Student: Here are the two sequences. The target is the alpha subunit of prefoldin from Pneumocystis, and the binder is a 65-residue minibinder.
Target: MNQKEVNLTSLSIQQLDEIRKQIELELNHLTSSFTKLKQAQFKFQECKNAIYLLSKEEGENKEMLVPLTSSLYVSGILVSKPEKVMVDIGTGYYVEKTIEGAIKFYEERIKYLTTNLKDIEGYVNTKSSNLKVVIDIIQEKIKNSAISVD
Starting binder: SPSEEAIAFLFAVFGQSFGVLDDELKELFRERFKKYFKPDDGKELSEEQFELLIERYKEIVKALQ

Co-folded model of the target and the binder:
């Protein structure tokens, strides 16, 4: 028995409010992290899709419009498709990879992010449950305090 | 709006990162772009046009998020 039970119902409203604020801060940080990692995962999926689309083109000298602004384009010819693609492997360090190598790199990143997202989701669920309990106790204490003041 | 093929080409040249672009990275991207794309008028993109291209590509990638 290495841990004392904390009876939240024995705490003052002020003490409970501090616990509530801390849990909300932690939830905000977790939710922000989840959103950023989800965006990164979506970005890697789109990267993989773009490379896959590029790998399906077999022609040379394909006409192409390259955008400079939302309304300004430069017309020209794609002489040959790139056989290697630039990949940011982290810390801003770029390497060239074959199309197959880049797809494998993004798949590995997507798998890694999936695991991290599941972990964060679990923490969010636990802290949300705890927050609900704290809020319910605060509301009950406020209700009882108002009756006592009468 | 840009074709999917143009976006895929730009992705192959520029990659997925849009952190701080130092002059060495910009030069690398410019040389890769010139290797594969030849404008119809025969004129290489000016430095100003290439800066516009980079900024437009950043906008396109952000919109995909």
């Amino acid at each position: 028995m290495n841990q004392k039970e904390v009876n939240l119902t024995s705490l003052s409203i002020q003490q409970l409010d501090e616990i509530r604020k801390q849990i909300e801060l932690e939830l905000n940080h977790l939710t922000s992290s989840f959103t950023k990692l989800k965006q990164a995962q979506f970005k890697f999926q789109e990267c993989k899709n773009a490379i896959y689309l590029l790998s399906k083109e077999e022609g040379e000298n394909k006409e192409m419009l390259v955008p400079l602004t939302s309304s300004l384009y430069v017309s020209g010819i794609l002489v040959s498709k790139p056989e290697k693609v630039m990949v940011d492997i982290g810390t801003g360090y770029y390497v060239e990879k074959t199309i197959e190598g880049a797809i494998k790199f993004y798949e590995e990143r997507i798998k890694y992010l999936t695991t991290n997202l599941k972990d964060i989701e679990g923490y969010v669920n636990t802290k949300s449950s705890n927050l609900k309990v704290v809020i319910d106790i605060i509301q009950e204490k406020i209700k009882n305090s108002a009756i006592s003041v009468d | 709006s840009p074709s999917e093929e143009a976006i895929a080409f730009l992705f192959a040249v520029f990659g997925q990162s849009f952190g701080v672009l130092d002059d060495e990275l910009k030069e690398l991207f410019r040389e890769r772009f010139k290797k594969y794309f030849k404008p119809d008028d025969g004129k290489e993109l000016s430095e100003e046009q290439f800066e516009l291209l980079i900024e437009r590509y950043k906008e396109i990638v952000k919109a995909l998020q």
Where does the binder sit?

Tutor: Prefoldin is a chaperone that passes unfolded proteins to a chaperonin, and the binder sits where the target's helices meet its β-strands. The target's helix from Gln39 to Leu54 offers greasy residues such as Cys47 and Ala50, with acidic Glu46 and Glu57 close by. Its strands add Met64, Val66, Ile77 and Leu78, and a loop runs from Leu68 to Ser70. The binder's helix 1 lies over the target's helix and strands, its helix 2 reaches the target's Tyr94 and Glu96, its short strand pairs with the target's strand around Ser75 to Val79, and its helix 3 covers the 68–70 loop. Nobody has measured binding here: both the structures and the effects described are a prediction model's output.

Student: The first mutant is Leu64Ile, near the end of the binder's helix 3. Leu64 only just reaches the target's Phe42. What does the change do?

Tutor: Predicted affinity is essentially unchanged, so the parent sequence stays as it is. Ile64 makes firmer contact with the target's Phe42 and also touches Glu46. The swap trades one greasy side chain for another of equal size, which may be why so little changes.

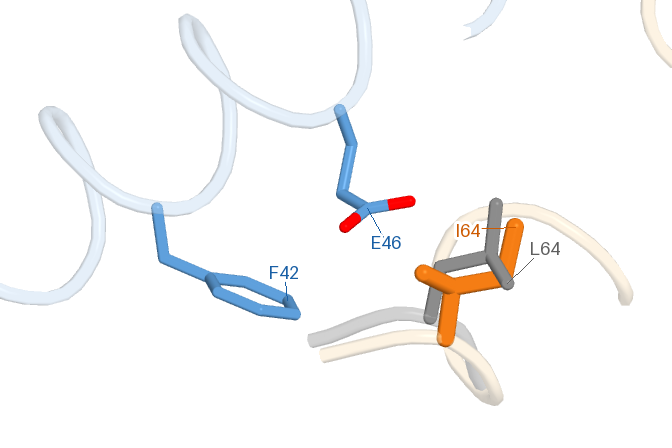
Close-up of Leu64Ile with the old side chain in gray, the new one in orange and the target's Phe42 and Glu46 in blue. Only one of the repeated predictions is pictured each time, with dashes for its possible hydrogen bonds; the text counts only contacts that most of the models share.

Student: Next comes a double mutant, Leu10Lys with Phe33Met. In the parent sequence, Leu10 on helix 1 rests against the target's Pro67, and Phe33 on helix 2 against the target's Val66. How does it fare?

Tutor: The pair is predicted to impair binding, and neither mutation is kept. Neither Lys10 nor Met33 holds a steady contact with the target, and the binder's Pro2 loses Pro67 as well. A charged lysine probably suits a greasy patch poorly, but the two mutations are not separated, so the blame can't be divided.

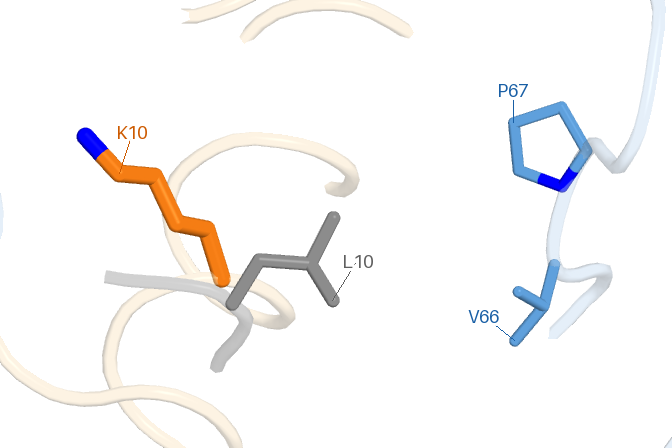
Close-up of Leu10Lys beside the target's Val66 and Pro67.

Student: Another pair: Phe11Tyr and Arg56Tyr. Phe11 is on helix 1, among the target's Cys47, Ala50, Ile51 and Tyr106. Arg56 is on helix 3 and lies along the target's Pro67, Leu68, Thr69 and Ser70. Does tyrosine work at both?

Tutor: By the score, this mutant is level with the parent sequence, which is retained. Tyr11 keeps Cys47 and Ala50 but loses Ile51 and Tyr106, while Tyr56 still covers all four loop residues. A broad aromatic ring can plausibly lie along that loop much as arginine's long chain does.

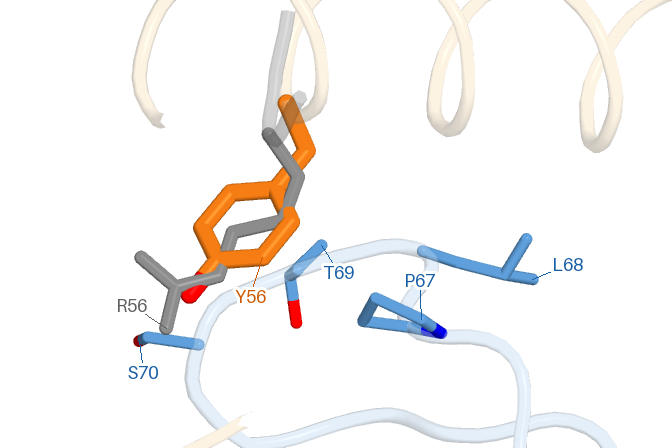
Close-up of Arg56Tyr over the target's Pro67, Leu68, Thr69 and Ser70.

Student: Back to position 64, now with Leu64Met. The leucine's only neighbor on the target is still Phe42, at the margin. Does a more flexible side chain matter?

Tutor: No real difference is predicted, and the parent sequence keeps its leucine. Met64 makes marginal contact with the target's Phe42 and Glu46. This looks like the edge of the interface, where one greasy side chain may do about as well as another.

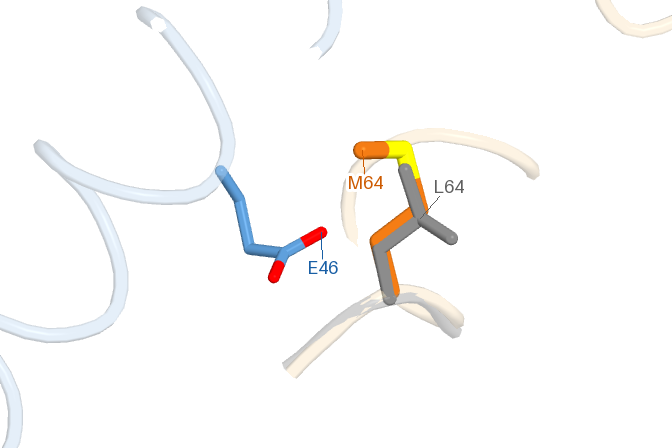
Close-up of Leu64Met near the target's Glu46.

Student: Now Glu5Leu with Asp40Ser. On helix 1, Glu5 forms a salt bridge with the target's Lys62 but also sits near Glu57, which has the same charge. Asp40, in a loop, hydrogen-bonds to the target's Ser75, through its backbone as well. What happens when both change?

Tutor: This mutant is predicted to strengthen binding, and both mutations enter the parent sequence. Leu5 now packs against the target's Glu57, Lys62, Met64 and Leu78. Ser40 keeps the bonds to Ser75 and adds one to the backbone of Gly76. Removing the negative charge beside Glu57 while gaining greasy contact may help, although the pair doesn't show which mutation matters more.

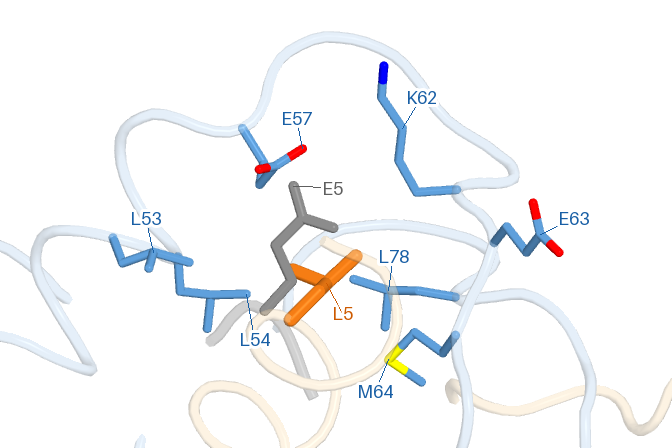
Close-up of Glu5Leu among the target's Leu53, Leu54, Glu57, Lys62, Glu63, Met64 and Leu78.

Student: With those two in place, Phe11Ile is tried alone. In this parent sequence, Phe11 packs against the target's Ala50. What does losing the ring do?

Tutor: Predicted affinity is higher, and because the mutation is alone, the gain belongs to it. Ile11 joins the parent sequence. It touches the target's Cys47 and Ile51 in place of Ala50. A compact, branched greasy side chain may simply fit better here than a large flat ring.

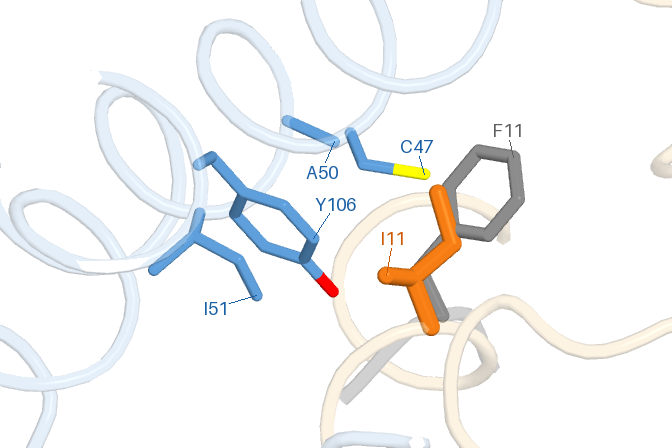
Close-up of Phe11Ile beside the target's Cys47, Ala50, Ile51 and Tyr106.

Student: Another single mutation follows, Glu4Lys, one turn or so from the start of helix 1. Glu4 is only at the fringe of the target's Leu53. Does reversing the charge count?

Tutor: It does: the mutant is superior by the score, and Lys4 is carried forward. Lys4 now packs properly on the target's Leu53. The likeliest reason is length, since the greasy stretch of a lysine can cover a leucine while its charge stays in water. The binder's Pro2 shifts too, giving up contacts with the target's Glu63 and Met64, so the gain may not be purely local.

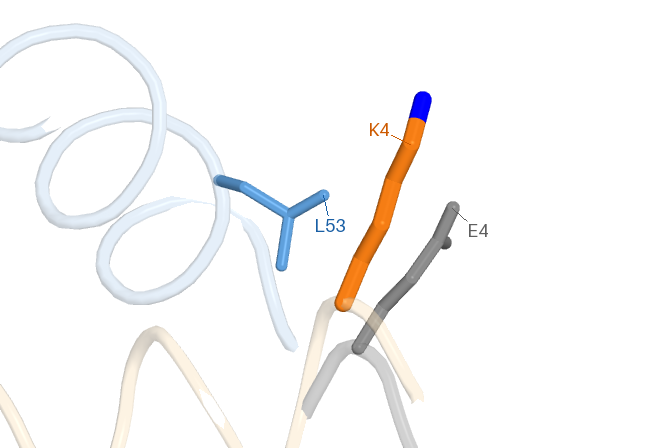
Close-up of Glu4Lys at the target's Leu53.

Student: Then Pro2Ala with Phe33Ile. Pro2, in the loop before helix 1, is back against the target's Pro67, and Phe33 still packs on Val66. Can both shrink?

Tutor: The double mutant is predicted to weaken binding, so both residues stay. Ala2 moves to the target's Met64 and pairs through its backbone with Leu65, yet Ile33 has no steady contact. Losing the ring's greasy surface on Val66 is a plausible cause, though Pro2Ala could contribute.

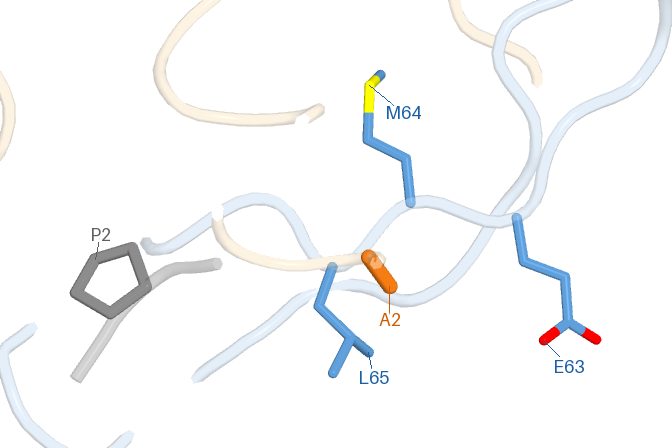
Close-up of Pro2Ala near the target's Glu63, Met64 and Leu65, with the old binder laid onto the new pose.

Student: What about Ala8Phe with Arg56Val? Ala8 is on helix 1 against the target's Ala50, and Arg56 spans Pro67 to Ser70.

Tutor: Predicted affinity is much lower, and the parent sequence stands. Phe8 reaches the target's Leu53, Leu54 and Glu57 but leaves Ala50. Val56 keeps Pro67, Leu68 and Thr69 and loses Ser70. Elsewhere, the binder's Gln16 lets go of Asp88. A bulky ring where an alanine sat may push the helix out of place, but Arg56Val could share the blame.

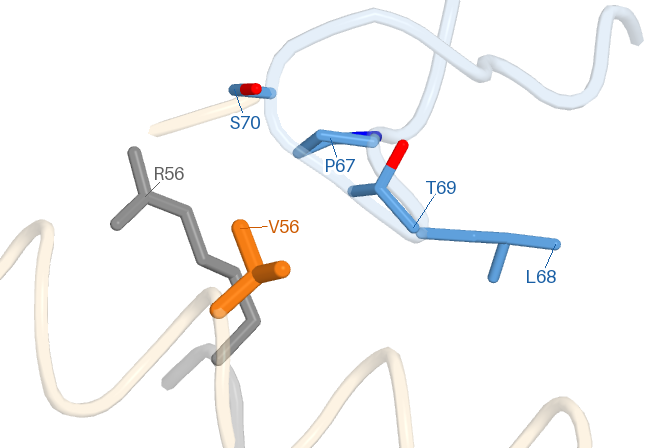
Close-up of Arg56Val at the target's Pro67, Leu68, Thr69 and Ser70.

Student: Position 8 comes up again in Ala8Val with Leu28Tyr. Ala8 touches the target's Ala50, and Leu28 on helix 2 touches Met86. Is a smaller step up in size tolerated?

Tutor: The mutant is inferior by the score, and neither mutation is adopted. On paper the contacts grow: Val8 touches the target's Ala50, Leu53 and Leu54, and Tyr28 adds a hydrogen bond to Glu96. However, the binder's Ile11 loses Ile51. Crowding from the larger residue 8 is one possible reading, with Leu28Tyr not ruled out.

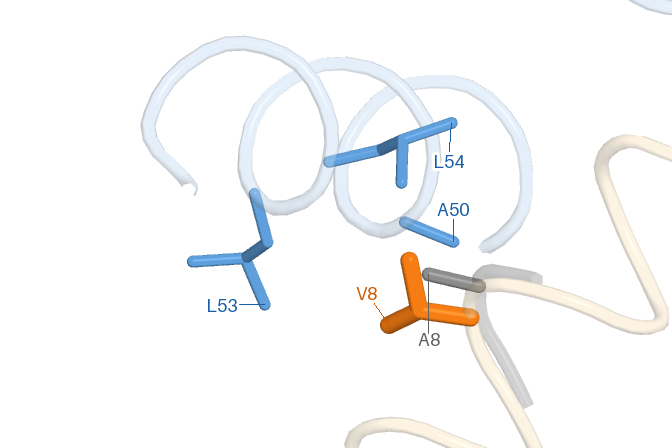
Close-up of Ala8Val against the target's Ala50, Leu53 and Leu54.

Student: Next, Ala12Glu with Phe37Trp. Ala12 on helix 1 packs on the target's Pro82 and Val85 and pairs through its backbone with Met86. Phe37, on the binder's strand, is surrounded by Met64, Val66, Val74, Gly76 and Ile77. What does the model say?

Tutor: A large loss is predicted, and the parent sequence is unchanged. Yet both new residues keep the old contacts: Glu12 adds the target's Leu54, and Trp37 adds Ser75 and a hydrogen bond to the backbone of Met64. The contact list therefore doesn't explain the drop. A charge placed among greasy residues is a reasonable suspect, but the pair leaves it unproven.

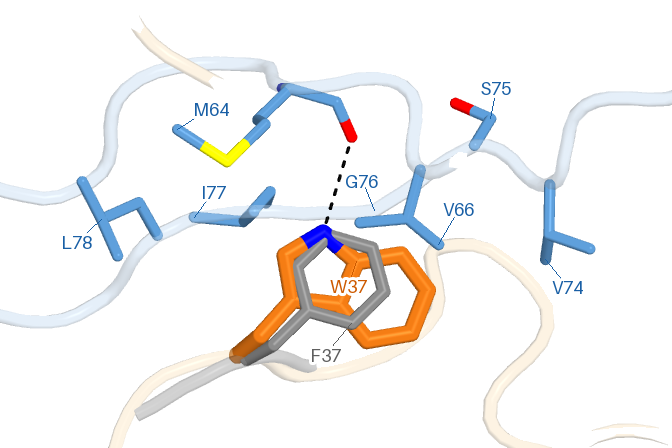
Close-up of Phe37Trp among the target's Met64, Val66, Val74, Ser75, Gly76, Ile77 and Leu78.

Student: A single mutation at the very end of the chain: Gln65Lys. Gln65 packs on the target's Gln39 and Lys43. Does a positive charge matter there?

Tutor: The score hardly moves, and Gln65 remains. Lys65 leaves both residues and only grazes the target's Phe42. Like charges on Lys65 and the target's Lys43 would tend to keep apart, but contacts at this outer edge seem to carry little weight.

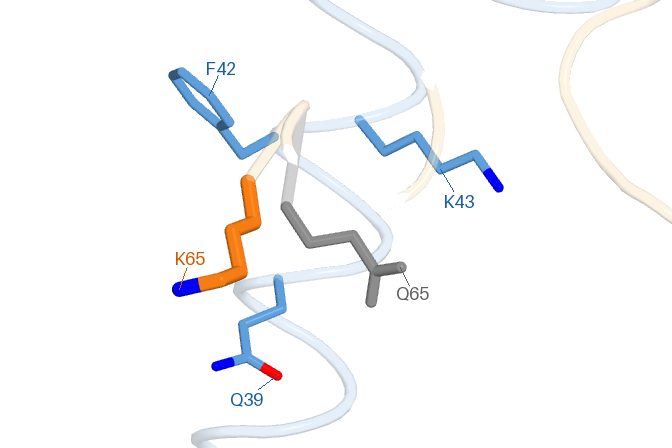
Close-up of Gln65Lys near the target's Gln39, Phe42 and Lys43.

Student: Then Phe14Ile with Arg56Lys. Phe14, at the end of helix 1, lies at the fringe of the target's Met86 and Tyr94. Arg56 holds its usual stretch from Pro67 to Ser70. Is lysine a fair stand-in for arginine?

Tutor: Together they are predicted to impair binding severely, and both are dropped. Ile14 stays marginal, and Lys56 loses the target's Ser70 while keeping the other three. The binder's Phe29 also comes away from Tyr94, and Ile11 from Cys47. Lysine keeps the charge but lacks arginine's broad, flat end, which may matter on this loop; Phe14Ile could be just as responsible.

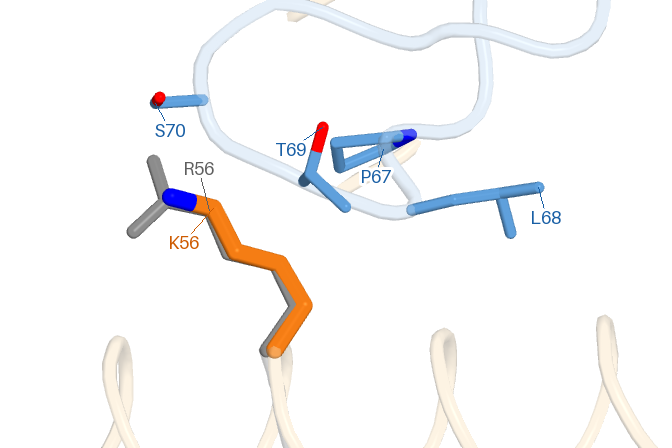
Close-up of Arg56Lys at the target's Pro67, Leu68, Thr69 and Ser70.

Student: Now Pro2Val with Gln16Met. Pro2 touches the target's Pro67. Gln16, in the loop after helix 1, packs on Phe44, Cys47, Asp88 and Tyr106, with hydrogen bonds to Tyr106 and to the backbone of Asp88. What does methionine do there?

Tutor: Binding is predicted to weaken, so the parent sequence keeps both residues. Val2 still packs on the target's Pro67, but Met16 retains only Cys47. Methionine's side chain can't replace glutamine's hydrogen bonds, which probably explains at least part of the loss.

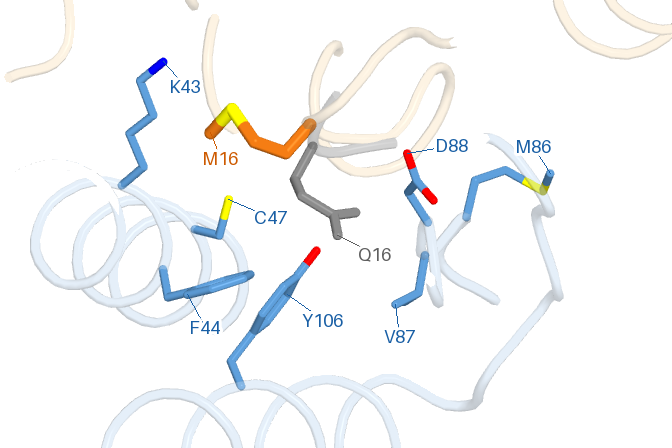
Close-up of Gln16Met among the target's Lys43, Phe44, Cys47, Met86, Val87, Asp88 and Tyr106.

Student: Pro39Leu is tested alone. Pro39, on the binder's strand, just brushes the target's Val74, Ser75 and Gly76. Is the proline needed?

Tutor: Apparently not for affinity: the prediction is about even, and the parent sequence keeps Pro39. Leu39 still brushes the target's Ser75 and Gly76. With so little contact before or after, a small effect is unsurprising.

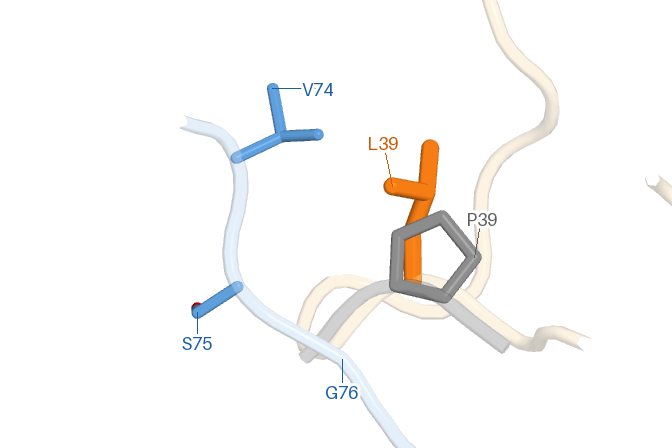
Close-up of Pro39Leu by the target's Val74, Ser75 and Gly76.

Student: The next mutant is Leu5Ala with Arg56Leu. Leu5 packs on the target's Glu57, Met64 and Leu78, and Arg56 on Pro67 through Ser70. What follows from trimming one and uncharging the other?

Tutor: Predicted affinity is lower, and neither mutation is taken up. Ala5 barely reaches the target's Leu53 and Met64, and Leu56 loses Ser70. Alanine is probably too short to fill leucine's place, though the result belongs to the pair.

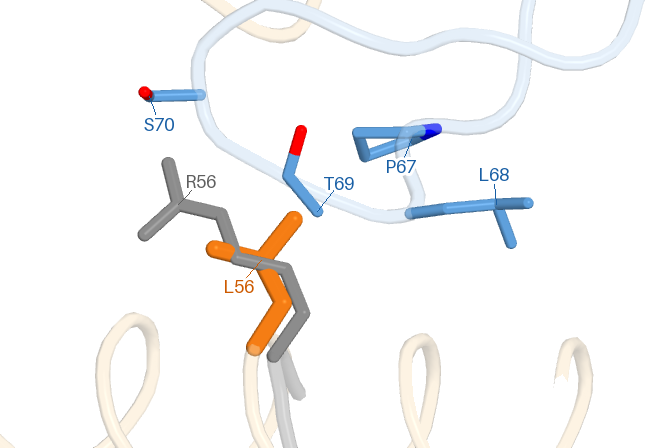
Close-up of Arg56Leu at the target's Pro67, Leu68, Thr69 and Ser70.

Student: That was the last mutant. Which sequence is best overall?

Tutor: The best is the one carrying Glu4Lys, Glu5Leu, Phe11Ile and Asp40Ser. Its predicted affinity is far higher than the starting design's, and the model is confident in the interface.
Final binder: SPSKLAIAFLIAVFGQSFGVLDDELKELFRERFKKYFKPSDGKELSEEQFELLIERYKEIVKALQ

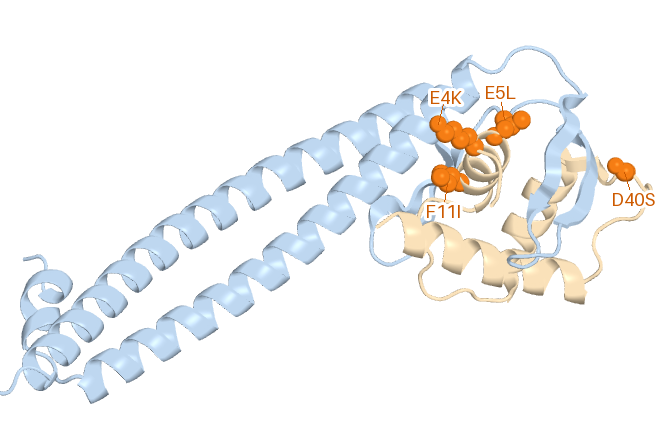
The whole final complex, with the target in pale blue, the binder in pale orange and the side chains that differ from the start as orange spheres.

Student: So what does this target want from a binder?

Tutor: The predictions favor a greasy helix 1 fitted closely to the target. Isoleucine at 11 is the clearest case, while leucine at 5 looks good but was only tested in pairs. Lysine at 4, tested alone, suits the target's Leu53. Position 8 seems to want something small, since both larger residues came in losing pairs.

On helix 2, keep Phe33 on the target's Val66: methionine and isoleucine both lost that contact, again in losing pairs. Gln16 is worth keeping for its hydrogen bonds near Asp88 and Tyr106. At 56, choose a side chain that spans the whole 67–70 loop. Arginine does, and tyrosine held level, whereas valine, lysine and leucine all lost Ser70 in mutants that scored worse.

Avoid placing charge against the greasy surface at 10 or 12, though neither mutation was tested alone. Positions 39, 64 and 65 tolerated the changes tried, so they are poor places to look for large gains.